Design review of a minibinder against aminobenzoate oxygenase

The target was aminobenzoate oxygenase from Gammaproteobacteria.

Target sequence: MSKLDKVTDNWANNASVRSWFPCFEEDPCLYDYPLSSLPEFEVDDNEGYEREKRSIATGLWIHYNWRTIQAEEQIAVPAISILCDFPYIRKEVKEGLLQTSVDEKFHTYCHTLAVNEAKERYNKEIDSIPSVTVREMKEKLSGETEEWKRNIVTVAYAAVAEVSINAFLEVLSRSLEIRVCNRTLVDKHNKDEAVHSLIFIEAVRDLIRYGSDDERVFLKESIMAAKDSFLKHDFGMYESVFSKHDLSVSFSKSSDSMSRNMKGVNRLLKTLDDEVTA

Starting binder: GIEDLDKSDKFQIEVYKDQYIDDEDTNPDLSEEEQLEELDNFLDISQSFLSDKGYEVSKQEIYDKFN

Structure prediction before any mutation:
């Protein structure tokens, strides 16, 4: 019995988010977002920052949830639809992809509840902006005139997202400086991601095994582009929040973000290389 | 306890191990510090998963069973 078969058979019992509802409780001494996780930065008014930093953390938490929702709604779910239409993707993989899409809807719901609760406490106007990842994916999509290439870009971005999102979530799920309800939400989400990662790796395996040479080459190129996008801090979102508090922030340029998400992408690239040489 | 894990829960811990723990094929240049970080992440998510399922299991017990 394959590993994939066991994963899909266990789905009903293992989806942690489907068995839990967010409960937003008081931890009035804790922050909404781990400010220590930000890249090194300078502000034009240190006293202003110290006065506003609790509220800044709430704004950052709102954008963290929006970035997560965008990855699910604009990357993962569309990619699942595309993959399910490919005739050469195994039906067992398509079953796992459908299970994944159900999980993504629950993730979106829980993160939306988190945004709504946090917005009740955030006393400034705040609106969703495209994340760096979505913006860069859409820019790449706009540069492709052929539908099959656009489909491969979307699938590549989803594969990279699913194999690397655990590192993004673990920054918060393991943080002791943030509210327990925030940490718990992110932890429940993260528990699903090892299974989602496995399913997307199997989908990519089928695409490499049965796809055309042009699809294989373009998929690898698209995975490298997606990797570059997913390794970035979303400085636009950070700067947007600081600006709401009348602070001008400057982040140090650093390669720290690039090392945090490499593991899942390296596994994905290894899978590509193994199937090409088989 | 760790000896009470049902088959599907044991399998899920193996899924986490595969996700989090690199070997020489997936990362041949893994430092000792990186190996410890991977292990800590694996034990943390596994303990959290088992806690949600109602088990009471320490990280040491998970390490000893699945290493």

Every structure and effect on binding described here was computed, not measured.

Round 1 tried Tyr20His/Ile45Ser on the starting design, the first baseline. Tyr20 hydrogen-bonded to target Glu170 and Lys263, and Ile45 rested against target Asn190 and Lys191. Modeling suggested that the binder lost much of its affinity, and the pair was dropped. His20 kept those bonds, but Ser45 only grazed target Glu170, so lost packing was the likelier cause.

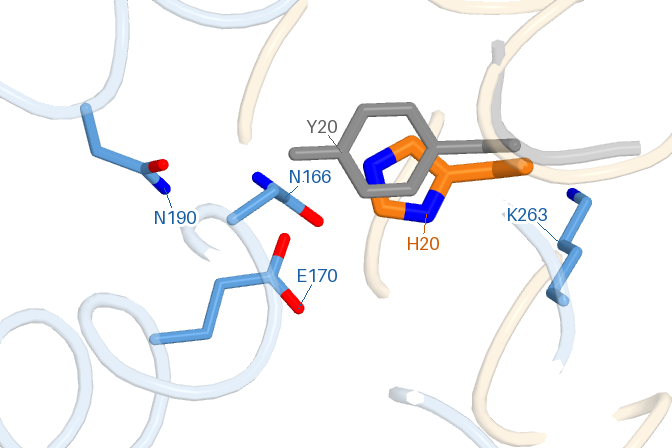
Tyr20His near target Glu170 and Lys263, with the old side chain gray, the new one orange and target residues blue. Dashes in these pictures mark polar contacts in a single prediction; the discussion ignores those that don't recur across predictions.

Round 2 tried Tyr20Asp/Asp52Trp, replacing the same tyrosine and an aspartate salt-bridged to target Lys188 and Lys191. The bottom line was far poorer predicted binding, and neither was kept. The variant could not be placed reliably. Lost salt bridges, or an acid facing target Glu170, may have been responsible.

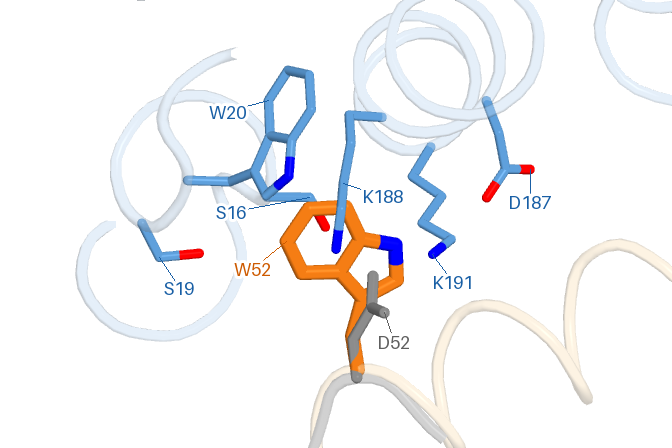
Asp52Trp, overlaid on the earlier pose, near target Asp187, Lys188 and Lys191.

Round 3 tried Asp9Lys/Tyr20Phe. Asp9 only brushed target Asn14, while Tyr20 engaged target Glu170. By the model's reckoning, the variant bound more weakly than the baseline, which stayed. Lys9 remained peripheral, and Phe20 shifted onto target Asn166, Glu193 and Ala194. The ring's shift and the charge reversal could not be separated as causes.

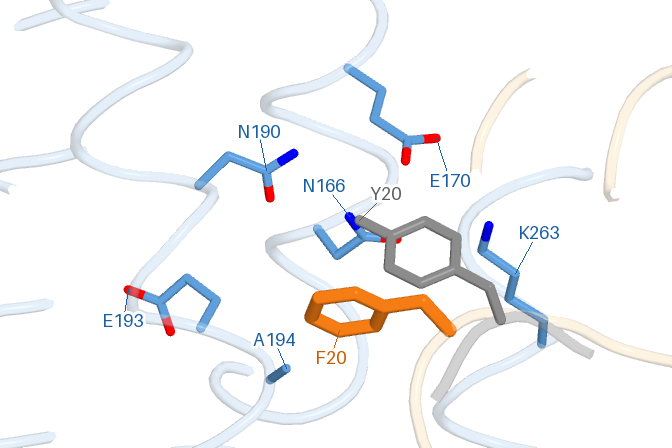
Tyr20Phe near target Asn166, Glu170, Glu193 and Ala194.

Round 4 tried Phe11Asp/Gln19Met/Asp22Pro. On the target, Phe11 covered Lys3, Lys6 and Val7, Gln19 hydrogen-bonded to Asn166 and Ser197, and Asp22 touched Lys263. The set was predicted to be roughly neutral and was not adopted. Asp11 retained only target Lys6, Met19 lay against target Asn166 and Ala194, and Pro22 had no lasting contact. Gains and losses may have cancelled.

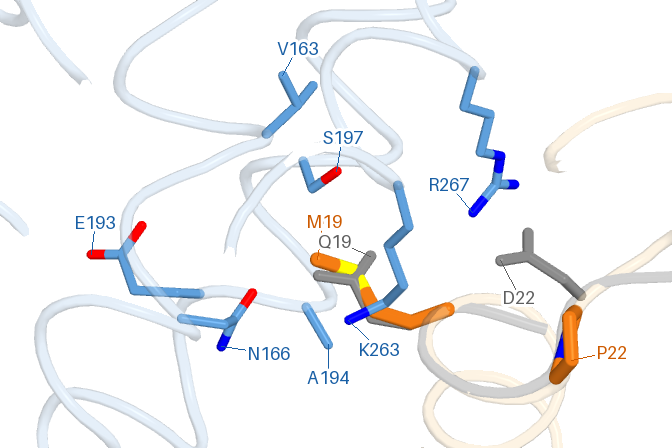
Gln19Met/Asp22Pro near target Asn166, Ala194, Ser197 and Lys263.

Round 5 tried Val15Ile/Asp44Ala/Ser58Thr. Val15 touched target Ala194, Asp44 salt-bridged to target Arg174, and Ser58 sat in a loop without a steady partner. Binding appeared enhanced in the model, and the variant became the baseline. Ile15 additionally reached target Lys3 and Val7, Ala44 still touched the arginine, and Thr58 stayed free. The larger nonpolar side chain at 15 plausibly helped, though it was not tested alone.

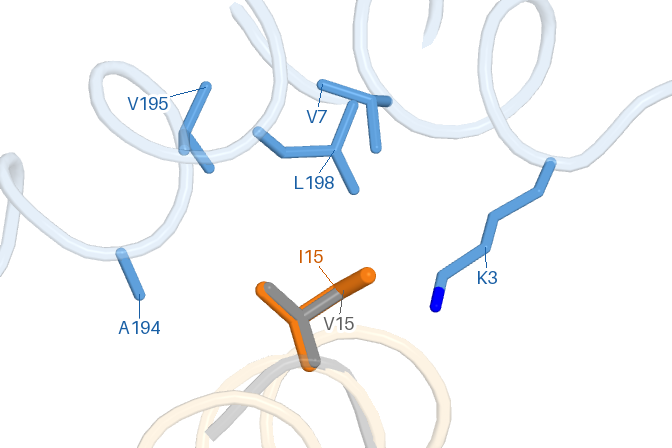
Val15Ile near target Lys3, Val7 and Ala194.

Round 6 tried Glu37Pro/Ile45Pro/Ser48Asn in the binder's second helix. On the target, Glu37 paired with Arg260, Ile45 met Asn190 and Lys191, and Ser48 hydrogen-bonded to Asp187 and Lys191. The set seemed to hurt predicted binding badly and was discarded. No dependable pose emerged, probably because prolines disrupt helical backbone hydrogen bonds.

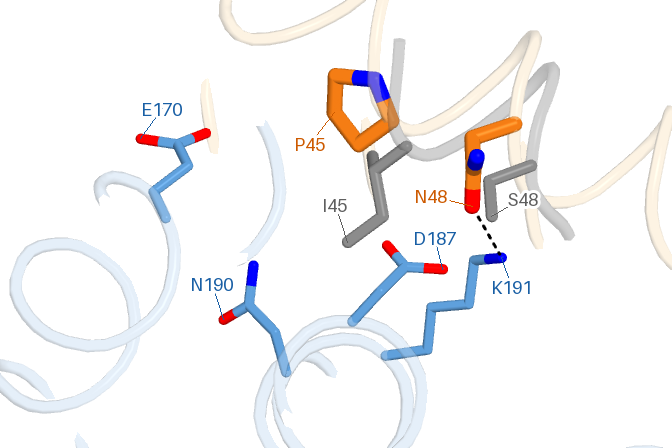
Ile45Pro/Ser48Asn near target Asp187, Asn190 and Lys191.

Round 7 tried Phe11Arg/Asp22Glu. Phe11 lay across target Lys3, Lys6 and Val7, and Asp22 against target Lys263. Modeling suggested a loss of affinity, so the baseline stood. Glu22 kept its contact, but Arg11 moved to target Met1, and binder Ile15 and Tyr16 lost contacts. A positive side chain probably suited this lysine-rich patch poorly.

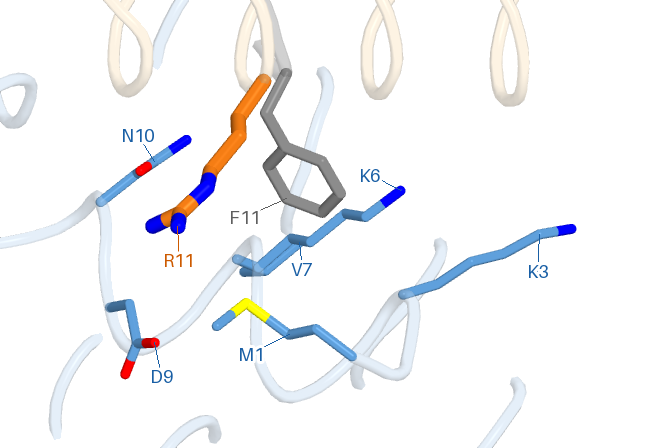
Phe11Arg near target Met1, Lys3, Lys6 and Val7.

Round 8 tried Lys7Asp/Asn67Leu, at binder positions with no stable target contact. The result was improved predicted binding, and both were carried forward. Neither new residue engaged the target, so direct contacts did not explain the gain. Reduced positive charge opposite a basic surface was one possibility.

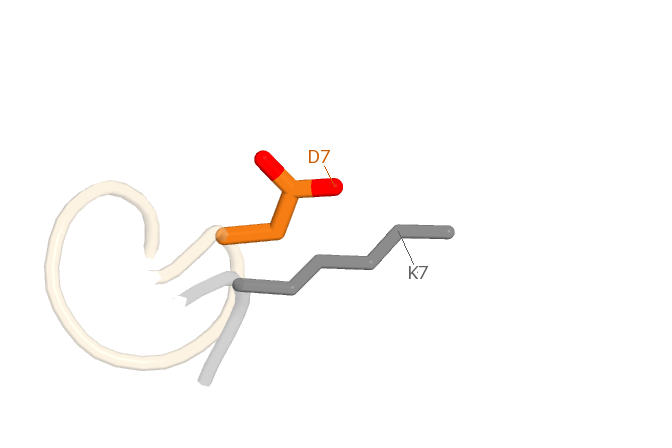
Lys7Asp, with no target residue close enough to draw.

Round 9 tried Ile15Thr/Ile45Trp. Ile15 touched target Lys3 and Ala194, and Ile45 target Asn190 and Lys191. The model rated this a weaker binder than the baseline, and it was set aside. Thr15 kept only target Ala194, while Trp45 hydrogen-bonded to the backbone of target Asn190 and binder Tyr16 lost hold of target Lys191. Polarity at 15 or crowding at 45 could have been the cost.

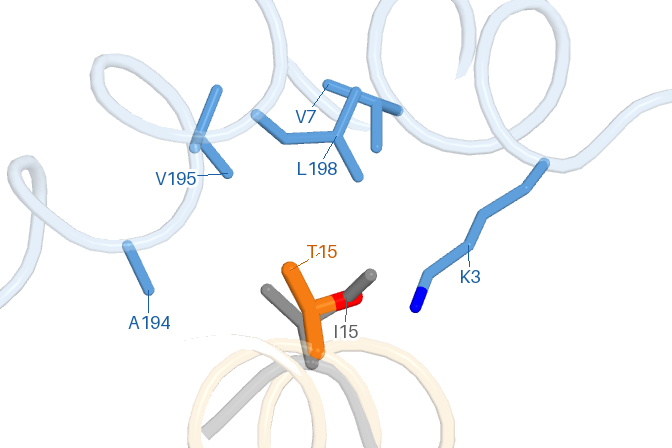
Ile15Thr near target Lys3, Val7 and Ala194.

Round 10 tried Phe11Ile/Asp25Lys/Asn41Asp. On the target, Phe11 covered Lys3, Lys6 and Val7, Asp25 touched Lys270, and Asn41 touched Glu170. Together they were a predicted setback and were not retained. Ile11 reached only target Lys6, Lys25 made little contact, and Asp41 bridged to target Arg174 while sitting beside the like-charged Glu170. Lost packing and repulsion may have outweighed the bridge.

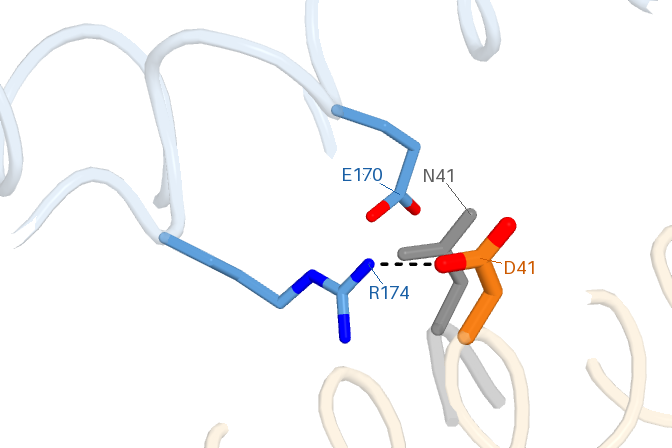
Asn41Asp near target Glu170 and Arg174.

Round 11 tried Ile15Gln/Tyr20Phe/Asp25Ser. The old target partners were Lys3 and Ala194 for Ile15, Glu170, Asn190 and Lys263 for Tyr20, and Lys270 for Asp25. Computed binding appeared diminished, leaving the baseline unchanged. Gln15 and Ser25 scarcely reached the target, and Phe20 lay on target Asn166 and Glu170 without hydrogen bonds. Thinner packing at 15 likely contributed.

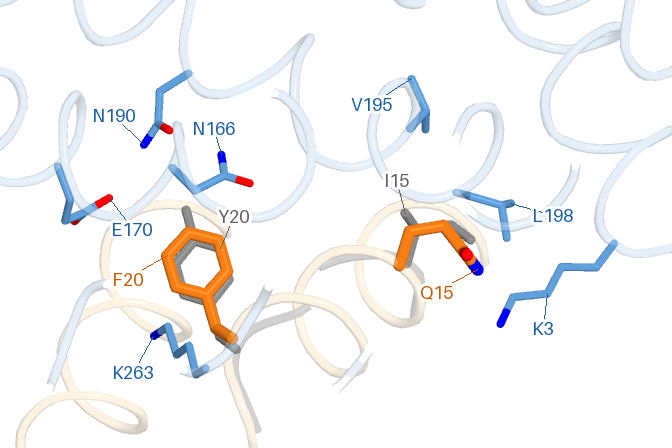
Ile15Gln/Tyr20Phe near target Lys3, Asn166, Glu170 and Leu198.

Round 12 tried Tyr20Leu/Glu24Leu. Tyr20 hydrogen-bonded to target Glu170, Asn190 and Lys263, whereas Glu24 had no steady partner. The pair seemed to help modeled binding and entered the baseline. Neither leucine held a target contact, but binder Gln19 and Asp22 now lay against target Arg267, and binder Asp23 formed a salt bridge with it. Leucine favors helices, so the first helix may have settled differently, though neither mutation could be credited alone.

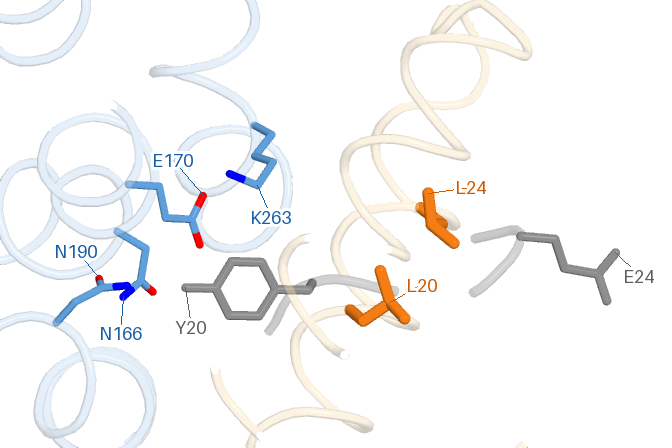
Tyr20Leu/Glu24Leu with target Asn166, Glu170, Asn190 and Lys263.

Round 13 tried Gln12His/Lys53Leu. Both old residues hydrogen-bonded to target Asn14, and Lys53 also to the backbone of target Asn13. Modeling suggested that affinity fell, and the pair was dropped. His12 kept its bond and added one to the backbone of target Lys191, while Leu53 disengaged. Losing the binder lysine's bonds was the likelier cause.

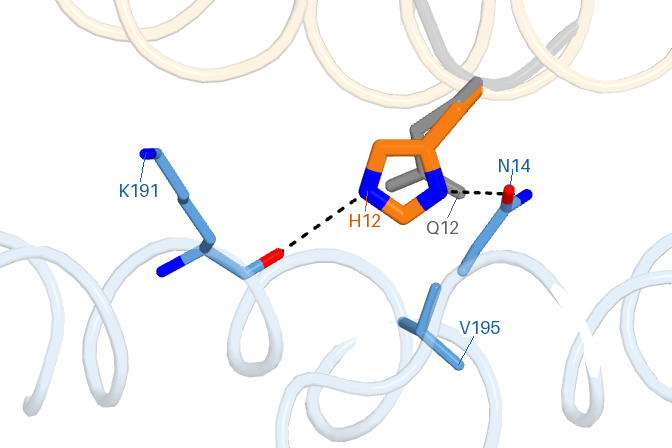
Gln12His near target Asn14, Lys191 and Val195.

Round 14 tried Ala44Gln/Ile45Tyr/Phe49Gln. On the target, Ala44 touched Arg174, Ile45 touched Asn190 and Lys191, and Phe49 touched Asn14. The upshot was poorer predicted binding, and none was kept. Gln44 held its contact, Tyr45 hydrogen-bonded to target Glu170 and Asn190, and Gln49 moved to target Lys191. The new polar bonds apparently did not replace the original nonpolar fit.

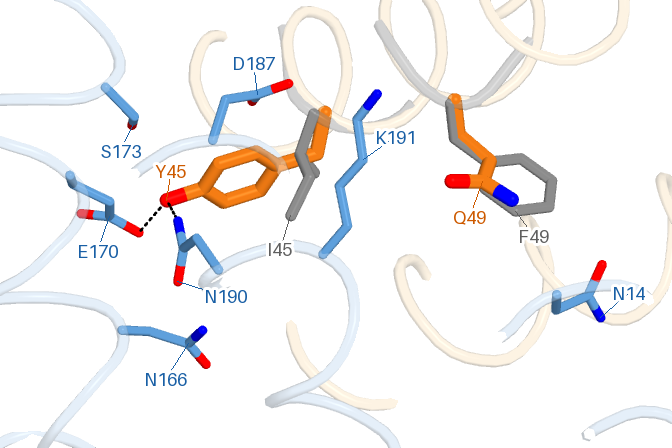
Ile45Tyr/Phe49Gln near target Asn14, Glu170, Asn190 and Lys191.

Round 15 tried Asp22Glu/Lys59Ala. Asp22 touched target Arg267, and Lys59 sat near the like-charged target Arg174. By the model's reckoning, the variant bound about as well as the baseline, which was retained. Glu22 kept its contact and Ala59 removed the repulsion, but binder Asp40 lost its salt bridge to target Arg174, perhaps offsetting any benefit.

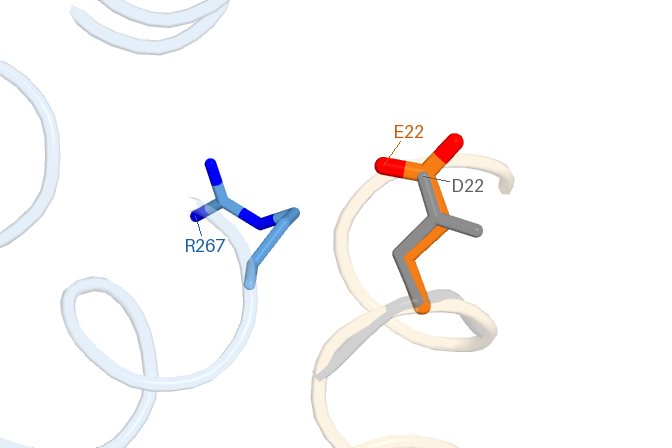
Asp22Glu near target Arg267.

Round 16 tried Phe11Gln/Ile15Glu/Asp40Gln. Phe11 and Ile15 shared the patch around target Lys3 and Val7, and Asp40 paired with target Arg174. The mutations were a computed setback for binding and were discarded. Gln11 touched only target Lys6, Glu15 bridged to target Lys3 but left Ala194, and Gln40 lost contact. The new salt bridge probably could not repay these losses.

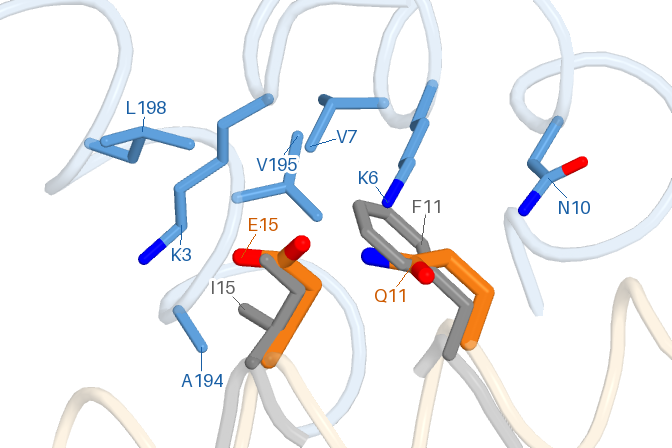
Phe11Gln/Ile15Glu near target Lys3, Lys6, Val7 and Ala194.

The best design came from round 12 and carried Lys7Asp/Val15Ile/Tyr20Leu/Glu24Leu/Asp44Ala/Ser58Thr/Asn67Leu. It was predicted to bind far better than the start, with a confidently modeled interface.

Final binder: GIEDLDDSDKFQIEIYKDQLIDDLDTNPDLSEEEQLEELDNFLAISQSFLSDKGYEVTKQEIYDKFL

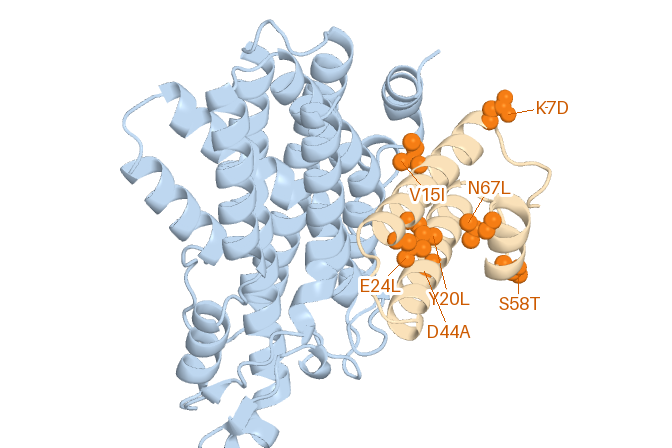
The final complex, with the target pale blue, the binder pale orange and side chains that differ from the start as orange spheres.

Overall, the predictions favored two binder helices combining nonpolar packing with acids aimed at a largely basic site. The packing came from aromatic Phe11 over target Lys3, Lys6 and Val7, branched Ile15 reaching target Val7 and Ala194, Ile45 against target Asn190 and Lys191, and Phe49 on target Asn14. Among the acids, binder Asp18 paired with target Lys3, Asp23 with target Arg267, Asp40 with target Arg174, and Asp52 with target Lys188 and Lys191. Hydrogen bonds joined binder Gln12 and Lys53 to target Asn14, and binder Ser48 to target Asp187 and Lys191. The binder's original hydrogen bonds at 20 and salt bridge at 44 were dispensable in the combinations kept.

The predictions disfavored prolines in the second helix, polar residues at binder position 15, smaller or aromatic residues at 45, and nonpolar replacements at 52 or 53. Variants lacking Phe11 were neutral at best. Because every round combined mutations, each of these single-position preferences remained an inference.